Student: A tyrosine sits on a strand of this site, between a valine and a glutamate. How does a binder approach it?

The target is a cupin domain protein from Rhizobium: MKSVVGMLGLFALSISSAQAQSQVVVTPVTKADVTVSGQPIALPTDNPEVTVSVYEIPPGAKLSQHRHQYPRYGYVLSGKLRVTNMDTGSVTDLGVGGFIVEALGQWHYGENPGTEALKLLVIDQAPKGVVNMEPKK

The starting binder is a nanobody: EVQLVESGGGLVQAGESLRLSCAASGSTIRGKTVGWYRQPPGKQREGVAAIIGDEFLYYAESVKGRFAISKANAKNTVYLQMNSLRPEDTAVYYCKVLGLLGDYWGQGTQVTVSS

Co-folded model of the target and the binder:
């Protein structure tokens, strides 16, 4: 009751109270049927395996050039990701909450252009026993 | 719970080599991002080398060509080979394993390089 009185100056700050959340909240992130470079998404049909990893990439670091023959997805948990596609010349910048469907068969590299550590969730869908990364010599 | 124990530190002369070991227990390090950090006297802790997702290697510019990180999954152990040591490499060296809910750190091993 702030204005009643100039008279009493009473601070009844009701700091109540974030309403307790009582419902499921869904926030869309992305929807895609193509890779970041516009190729159709091609899922493995034989003996598929999902691998999930978390990468931490120091500020200013660049990962070596590589390519994937099978789907790889990335989600930025914190920091900034820059992906440079060497075959197309495209550069993709993602901040926290950004999602990428990585290019298939195209040479590229990722880097952290920021001043904070980059944490990146990495998901592979590849045949069991296959290493889904080919380094460029 | 992952526990990390570093070993192999010590006092050496400039130009010499050391090999640090980090033995992990309580969980496998296969497929996990692992690395070495160091804290020089009076300075902030800094990254030295990492194996990122078993796919990529990272080295700080100050150690490229002199240090090599490796991992022996069968022994659940991470190594740091340090060649051509310099006085500025003097620091406490820490092993780190990146976990899903948080990071795991060793207690550190002292490396002192005298001129």
């Amino acid at each position: 009751m702030k204005s009643v009185v100039g008279m009493l100056g009473l601070f009844a700050l009701s700091i109540s109270s974030a309403q307790a959340q009582s419902q499921v909240v869904v926030t869309p992130v992305t929807k895609a049927d193509v890779t970041v470079s516009g190729q159709p998404i091609a899922l493995p049909t034989d003996n598929p395996e999902v691998t999930v990893s978390v990468y931490e990439i120091p500020p200013g670091a660049k990962l070596s050039q590589h390519r994937h023959q099978y789907p790889r997805y990335g989600y930025v948990l914190s920091g900034k990701l820059r992906v440079t596609n060497m075959d197309t010349g495209s550069v993709t910048d993602l901040g926290v909450g950004g999602f990428i469907v990585e290019a298939l068969g195209q040479w590229h590299y990722g880097e952290n252009p920021g001043t904070e550590a980059l944490k990146l969730l990495v998901i592979d869908q590849a045949p069991k026993g296959v290493v889904n990364m080919e380094p460029k010599k | 719970e992952v526990q990390l124990v570093e070993s192999g530190g010590g006092l050496v002369q400039a130009g010499e080599s050391l090999r640090l070991s980090c033995a992990a227990s309580g969980s496998t390090i296969r497929g996990k991002t692992v690395g070495w950090y160091r804290q020089p006297p009076g300075k902030q802790r800094e990254g030295v080398a990492a194996i990122i997702g078993d796919e990529f290697l990272y080295y700080a510019e100050s150690v490229k060509g002199r240090f090599a990180i490796s991992k022996a999954n069968a022994k659940n152990t991470v190594y740091l080979q340090m060649n051509s040591l310099r006085p500025e490499d003097t620091a406490v060296y820490y092993c780190k394993v990146l976990g899903l809910l948080g990071d795991y750190w060793g207690q550190g091993t002292q490396v002192t390089v005298s001129s």

Tutor: Mainly through CDR2. None of these binders has been made or assayed, so structures and outcomes alike are computed. Numbering is sequential along each chain, with no antibody scheme.

That tyrosine is the target's Y55. The binder's I52 and F56 lie against it, and its E55 hydrogen-bonds to it. In CDR1, T33 bonds to the backbone of target V54, while CDR3 supplies leucines and charged partners for target E56 and K119. Each variant is compared with the baseline, the best design so far.

Student: Would G53->M, in CDR2, bind better or worse than the baseline?

Tutor: Far worse, by prediction. The binder's G53 only grazes target Y55, and with methionine there the complex cannot be placed reliably. A long side chain probably finds too little room.

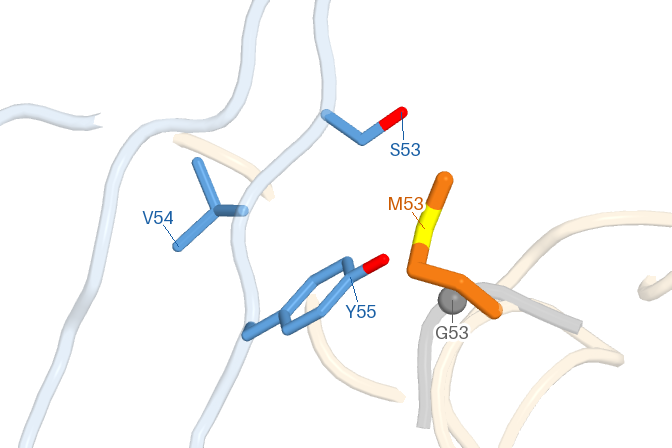
G53->M beside target S53, V54 and Y55, with the old side chain gray, the new one orange and target residues blue. Only one of the repeated predictions is pictured each time, with dashes for its possible hydrogen bonds; the discussion ignores those that don't recur across predictions.

Student: Does binding rise after L98->M, in CDR3?

Tutor: No, predicted binding stays flat. The binder's L98 rests on target V54, Y55 and E56. Methionine, also nonpolar but more flexible, keeps those contacts and reaches K119 without evident benefit. Leucine stays.

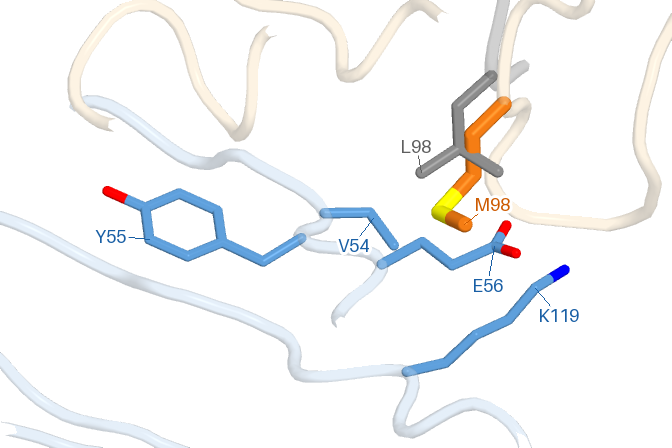
L98->M with target V54, Y55, E56 and K119.

Student: Would E55->R + L100->M hurt the binder's grip?

Tutor: Yes, it is expected to weaken, and no dependable pose emerges. Besides bonding to target Y55, the binder's E55 forms a salt bridge with R72 and touches M133, though it lies near the like-charged D124. Arginine would face R72 with another positive charge. That may explain the loss, but the binder's L100, which contacts target V54, changes too.

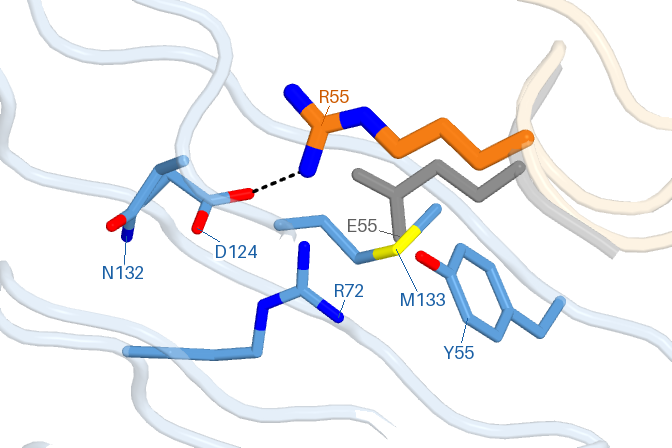
E55->R with target Y55, R72, D124 and M133.

Student: Is Y58->W, in CDR2, beneficial, detrimental or neutral?

Tutor: Beneficial in the model, so it becomes the baseline. The binder's Y58 lies against P58 and A61 in a target loop, whereas tryptophan touches only P58. A broader ring may suit proline, although the contacts alone don't explain the gain.

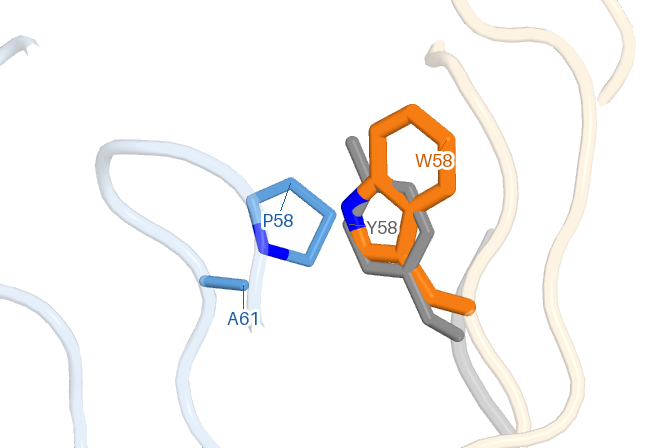
Y58->W with target P58 and A61.

Student: After G31->A + F56->Y, how well does it bind?

Tutor: Probably far less well, with no trustworthy pose. The binder's G31 just brushes target S53, while F56 nestles among target Y55, L63 and H66. The added hydroxyl might be hard to accommodate there, or alanine might disturb CDR1; this pair cannot distinguish them.

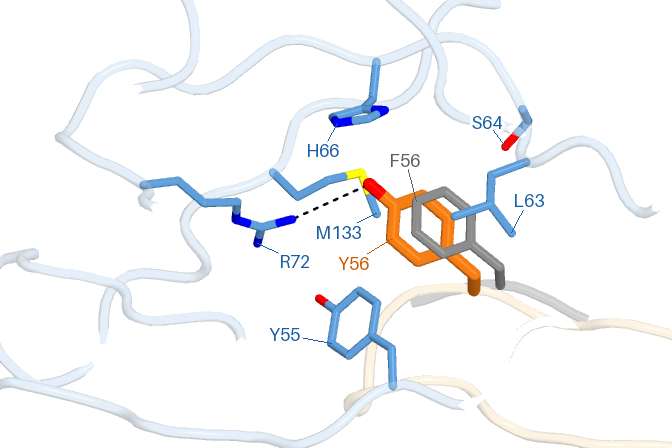
F56->Y with target Y55, L63 and H66.

Student: Is G53->A + G102->R better or worse than the baseline?

Tutor: Better, as computed, and both changes carry forward. Alanine turns a glancing touch on target Y55 into real packing, although the binder's I52 loses contact with target I57. Position 102 in CDR3 has no lasting target contact before or after. A methyl may fill a gap too small for methionine, but its contribution isn't isolated.

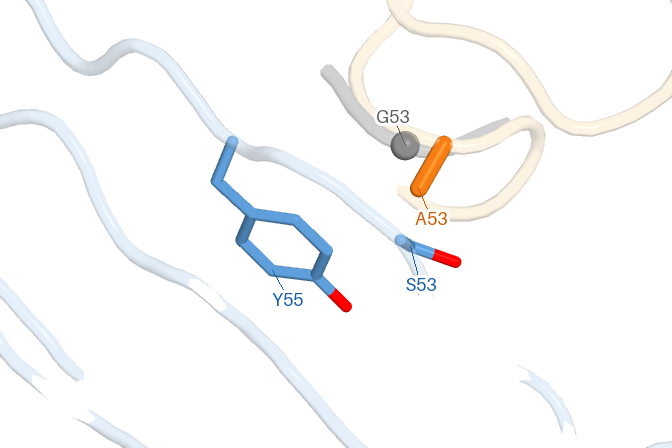
G53->A with target S53 and Y55.

Student: Does binding rise after E55->G + G99->S?

Tutor: No, it is predicted to fall sharply, leaving the pose uncertain. Glycine removes the carboxylate that engages target Y55 and R72. In CDR3, the binder's G99 makes a backbone hydrogen bond to target K119, and serine might alter that backbone's shape. Either could matter.

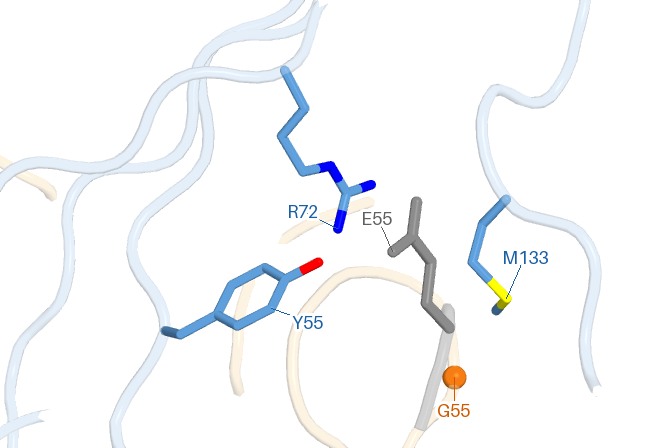
E55->G with target Y55, R72 and M133.

Student: Would L98->G + G99->D hurt the grip?

Tutor: Yes, modelled binding weakens. In the baseline, the binder's L98 covers target V54, Y55, E56 and K119; glycine scarcely reaches E56. Aspartate at 99 keeps the backbone bond to K119. The binder's T33 gains contact with target E56, while framework Y37 loses its hydrogen bond to that residue. Lost nonpolar packing is a plausible cause.

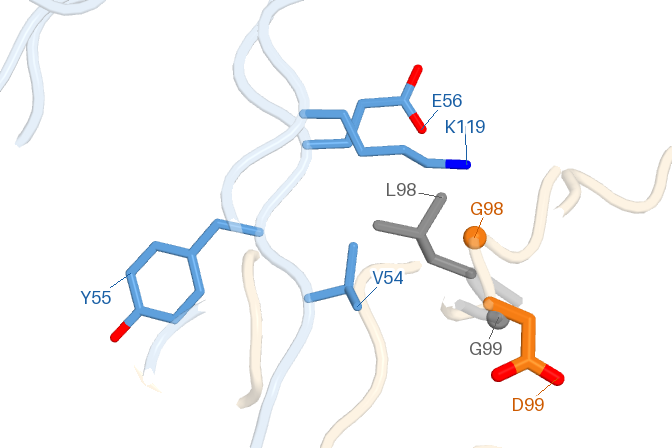
L98->G + G99->D with target V54, Y55, E56 and K119.

Student: Which label fits I52->G + F56->D?

Tutor: Strongly detrimental, by prediction, with no credible docking. Both original side chains press against target Y55. Glycine would leave a gap, and aspartate would put a charge where a nonpolar ring meets target L63 and H66.

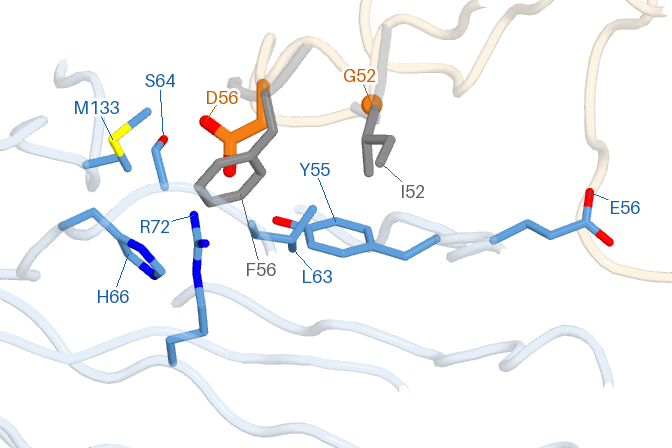
I52->G + F56->D laid onto the earlier design's pose, with target Y55, L63 and H66.

Student: How well does it bind after F56->L + W58->Q?

Tutor: Probably much less well, and the pose is unresolved. Leucine stays nonpolar but lacks the flat face that F56 offers target Y55, L63 and H66. Glutamine replaces the ring lying against target P58 and, in this baseline, A61. Losing both aromatics presumably strips too much packing from CDR2.

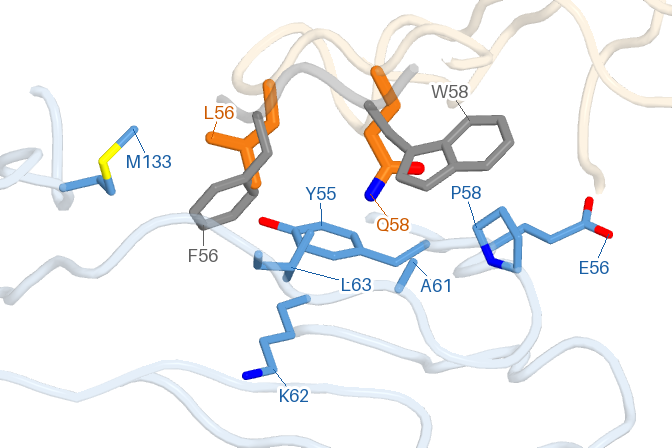
F56->L + W58->Q with target Y55, P58, A61 and L63.

Student: Would A53->G + W58->Y bind better or worse?

Tutor: Worse, the prediction says. Glycine again only skims target Y55, while tyrosine touches P58 and A61 as tryptophan does. That points tentatively to the missing methyl, though the change also undoes an earlier gain at 58.

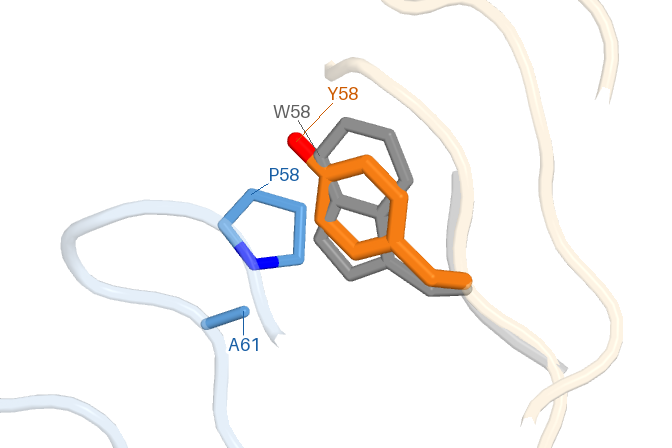
W58->Y with target P58 and A61.

Student: Does binding rise with T33->L + I52->N?

Tutor: No, computed binding drops steeply, and no reliable arrangement is found. Leucine has no hydroxyl to offer the backbone of target V54, and asparagine puts a polar amide where isoleucine meets target Y55. Both look like chemical mismatches.

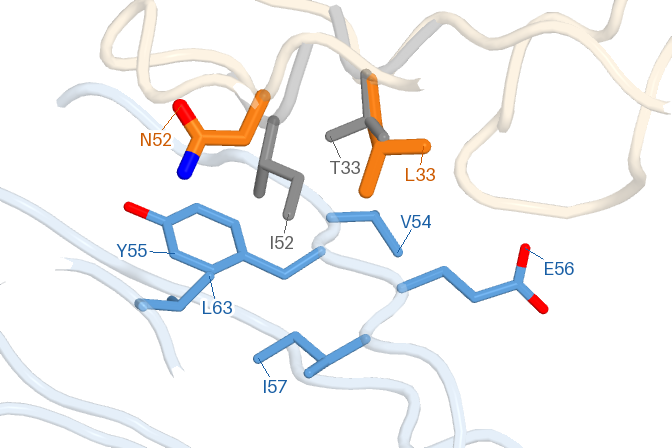
T33->L + I52->N laid onto the earlier design's pose, with target V54, Y55 and I57.

Student: Would R30->S + G99->R hurt the grip?

Tutor: Yes, it should weaken, according to the model. Position 30 in CDR1 makes no persistent contact either way, but R99 loses the backbone bond to target K119. The binder's L98 also leaves target Y55, while L101 gains V54, suggesting that CDR3 shifts.

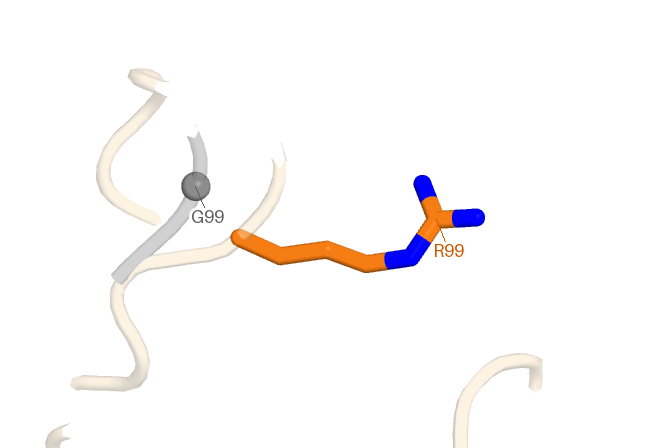
G99->R, with no target residue close enough to draw.

Student: Is I52->V + E55->D beneficial, detrimental or neutral?

Tutor: Predicted to be heavily detrimental, without a convincing pose. Each change keeps the chemistry but removes one carbon. Valine may fall short of target Y55, and aspartate may fail to reach Y55 and R72 together. Length seems to matter at one or both positions.

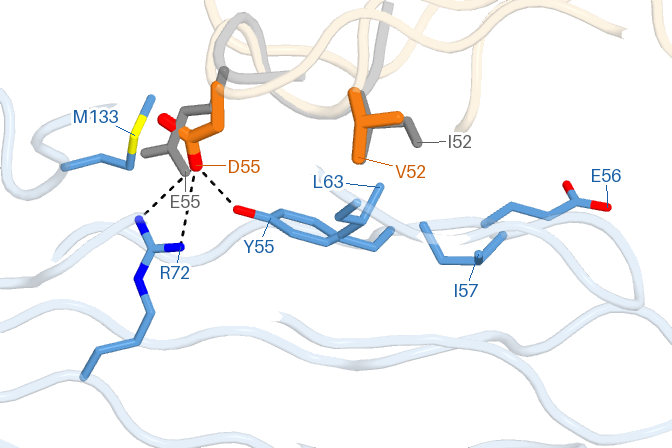
I52->V + E55->D with target Y55, I57 and R72.

Student: After G99->R + R102->D, how well does it bind?

Tutor: Probably less well. Here R99 keeps the backbone bond to target K119, and position 102 stays out of regular contact, so the contacts don't explain the decline. Both variants carrying R99 fare worse, perhaps because glycine's flexibility suits this loop, but each includes another change.

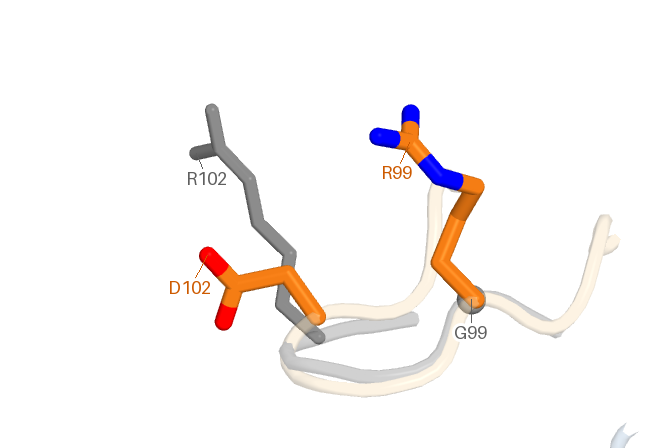
G99->R + R102->D, with no target residue near enough to show.

Student: Would W58->Y + L98->V bind better or worse?

Tutor: Far better in the predictions, making it the new baseline. Tyrosine keeps the contacts with target P58 and A61. Valine holds V54 and E56 but gives up Y55 and K119. A compact, branched side chain may seat CDR3 more comfortably while retaining packing that glycine lacks. Valine is the likelier source, since tyrosine trails tryptophan in the earlier comparison, but it is never tried alone.

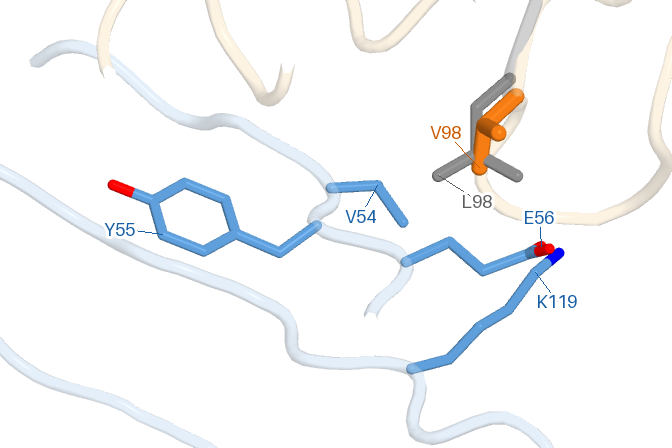
L98->V with target V54, Y55, E56 and K119.

Student: Does binding rise after T33->R?

Tutor: No, it is expected to fall a long way, with no secure pose. The binder's small threonine hydrogen-bonds to the backbone of target V54. Arginine can donate hydrogen bonds too, but is probably too long for such a close approach, which fits the poor showing of the variant containing L33.

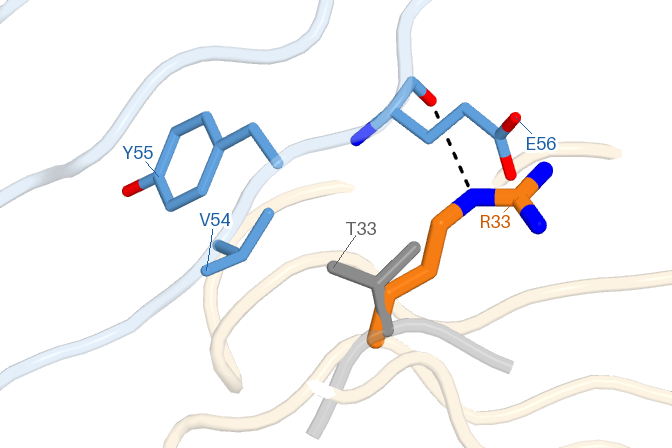
T33->R with target V54, Y55 and E56.

Student: Would F56->E + K96->S hurt the grip?

Tutor: Yes, severely in the model, and the binder's placement becomes doubtful. Glutamate brings charge to the ring's place among target Y55, L63 and H66. Serine removes the salt bridge from the binder's K96 to target E56. Their costs cannot be separated.

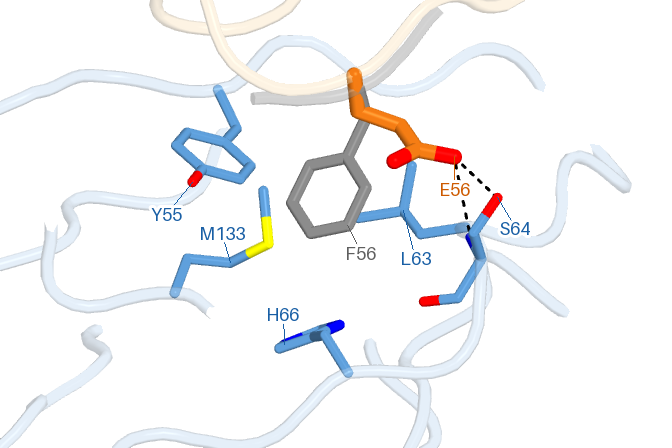
F56->E with target Y55, L63 and H66.

Student: Which design comes out best overall?

Tutor: The one carrying G53->A + L98->V + G102->R, with tyrosine back at 58. It is predicted to bind far better than the start, with a confidently modelled interface.

Its sequence is: EVQLVESGGGLVQAGESLRLSCAASGSTIRGKTVGWYRQPPGKQREGVAAIIADEFLYYAESVKGRFAISKANAKNTVYLQMNSLRPEDTAVYYCKVVGLLRDYWGQGTQVTVSS

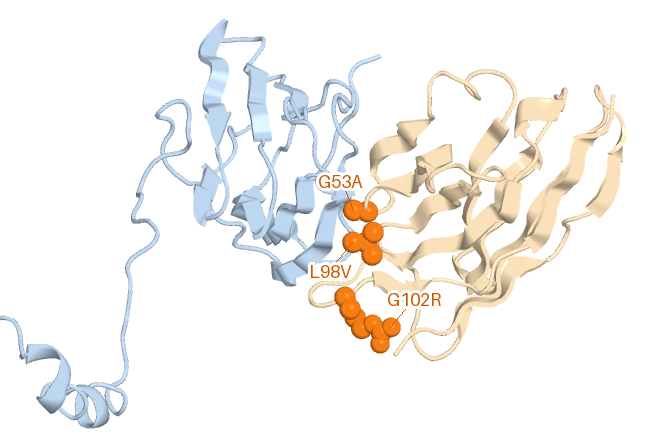
The final complex, with the target pale blue, the binder pale orange and side chains that differ from the start as orange spheres.

Student: So what does this target want from a binder?

Tutor: The predictions favor a close fit around target Y55: binder I52, a small A53, aromatic F56, and a full-length E55 that also reaches target R72. An aromatic ring at binder 58 covers target P58, with tyrosine or tryptophan workable.

Along the strand, they favor T33 bonding to the backbone of target V54, with nonpolar V98 and L100 against that residue. The binder's K96 and Y37 engage target E56, while D103 and the backbone of G99 engage K119. The binder's R102 is retained without a clear interface role.

They disfavor long side chains at binder 33 and 53, most directly. From paired changes, and so less certainly, they also warn against shortening 52 or 55, reversing the charge at 55, replacing F56 or G99, and removing the lysine at 96 or the side chain at 98.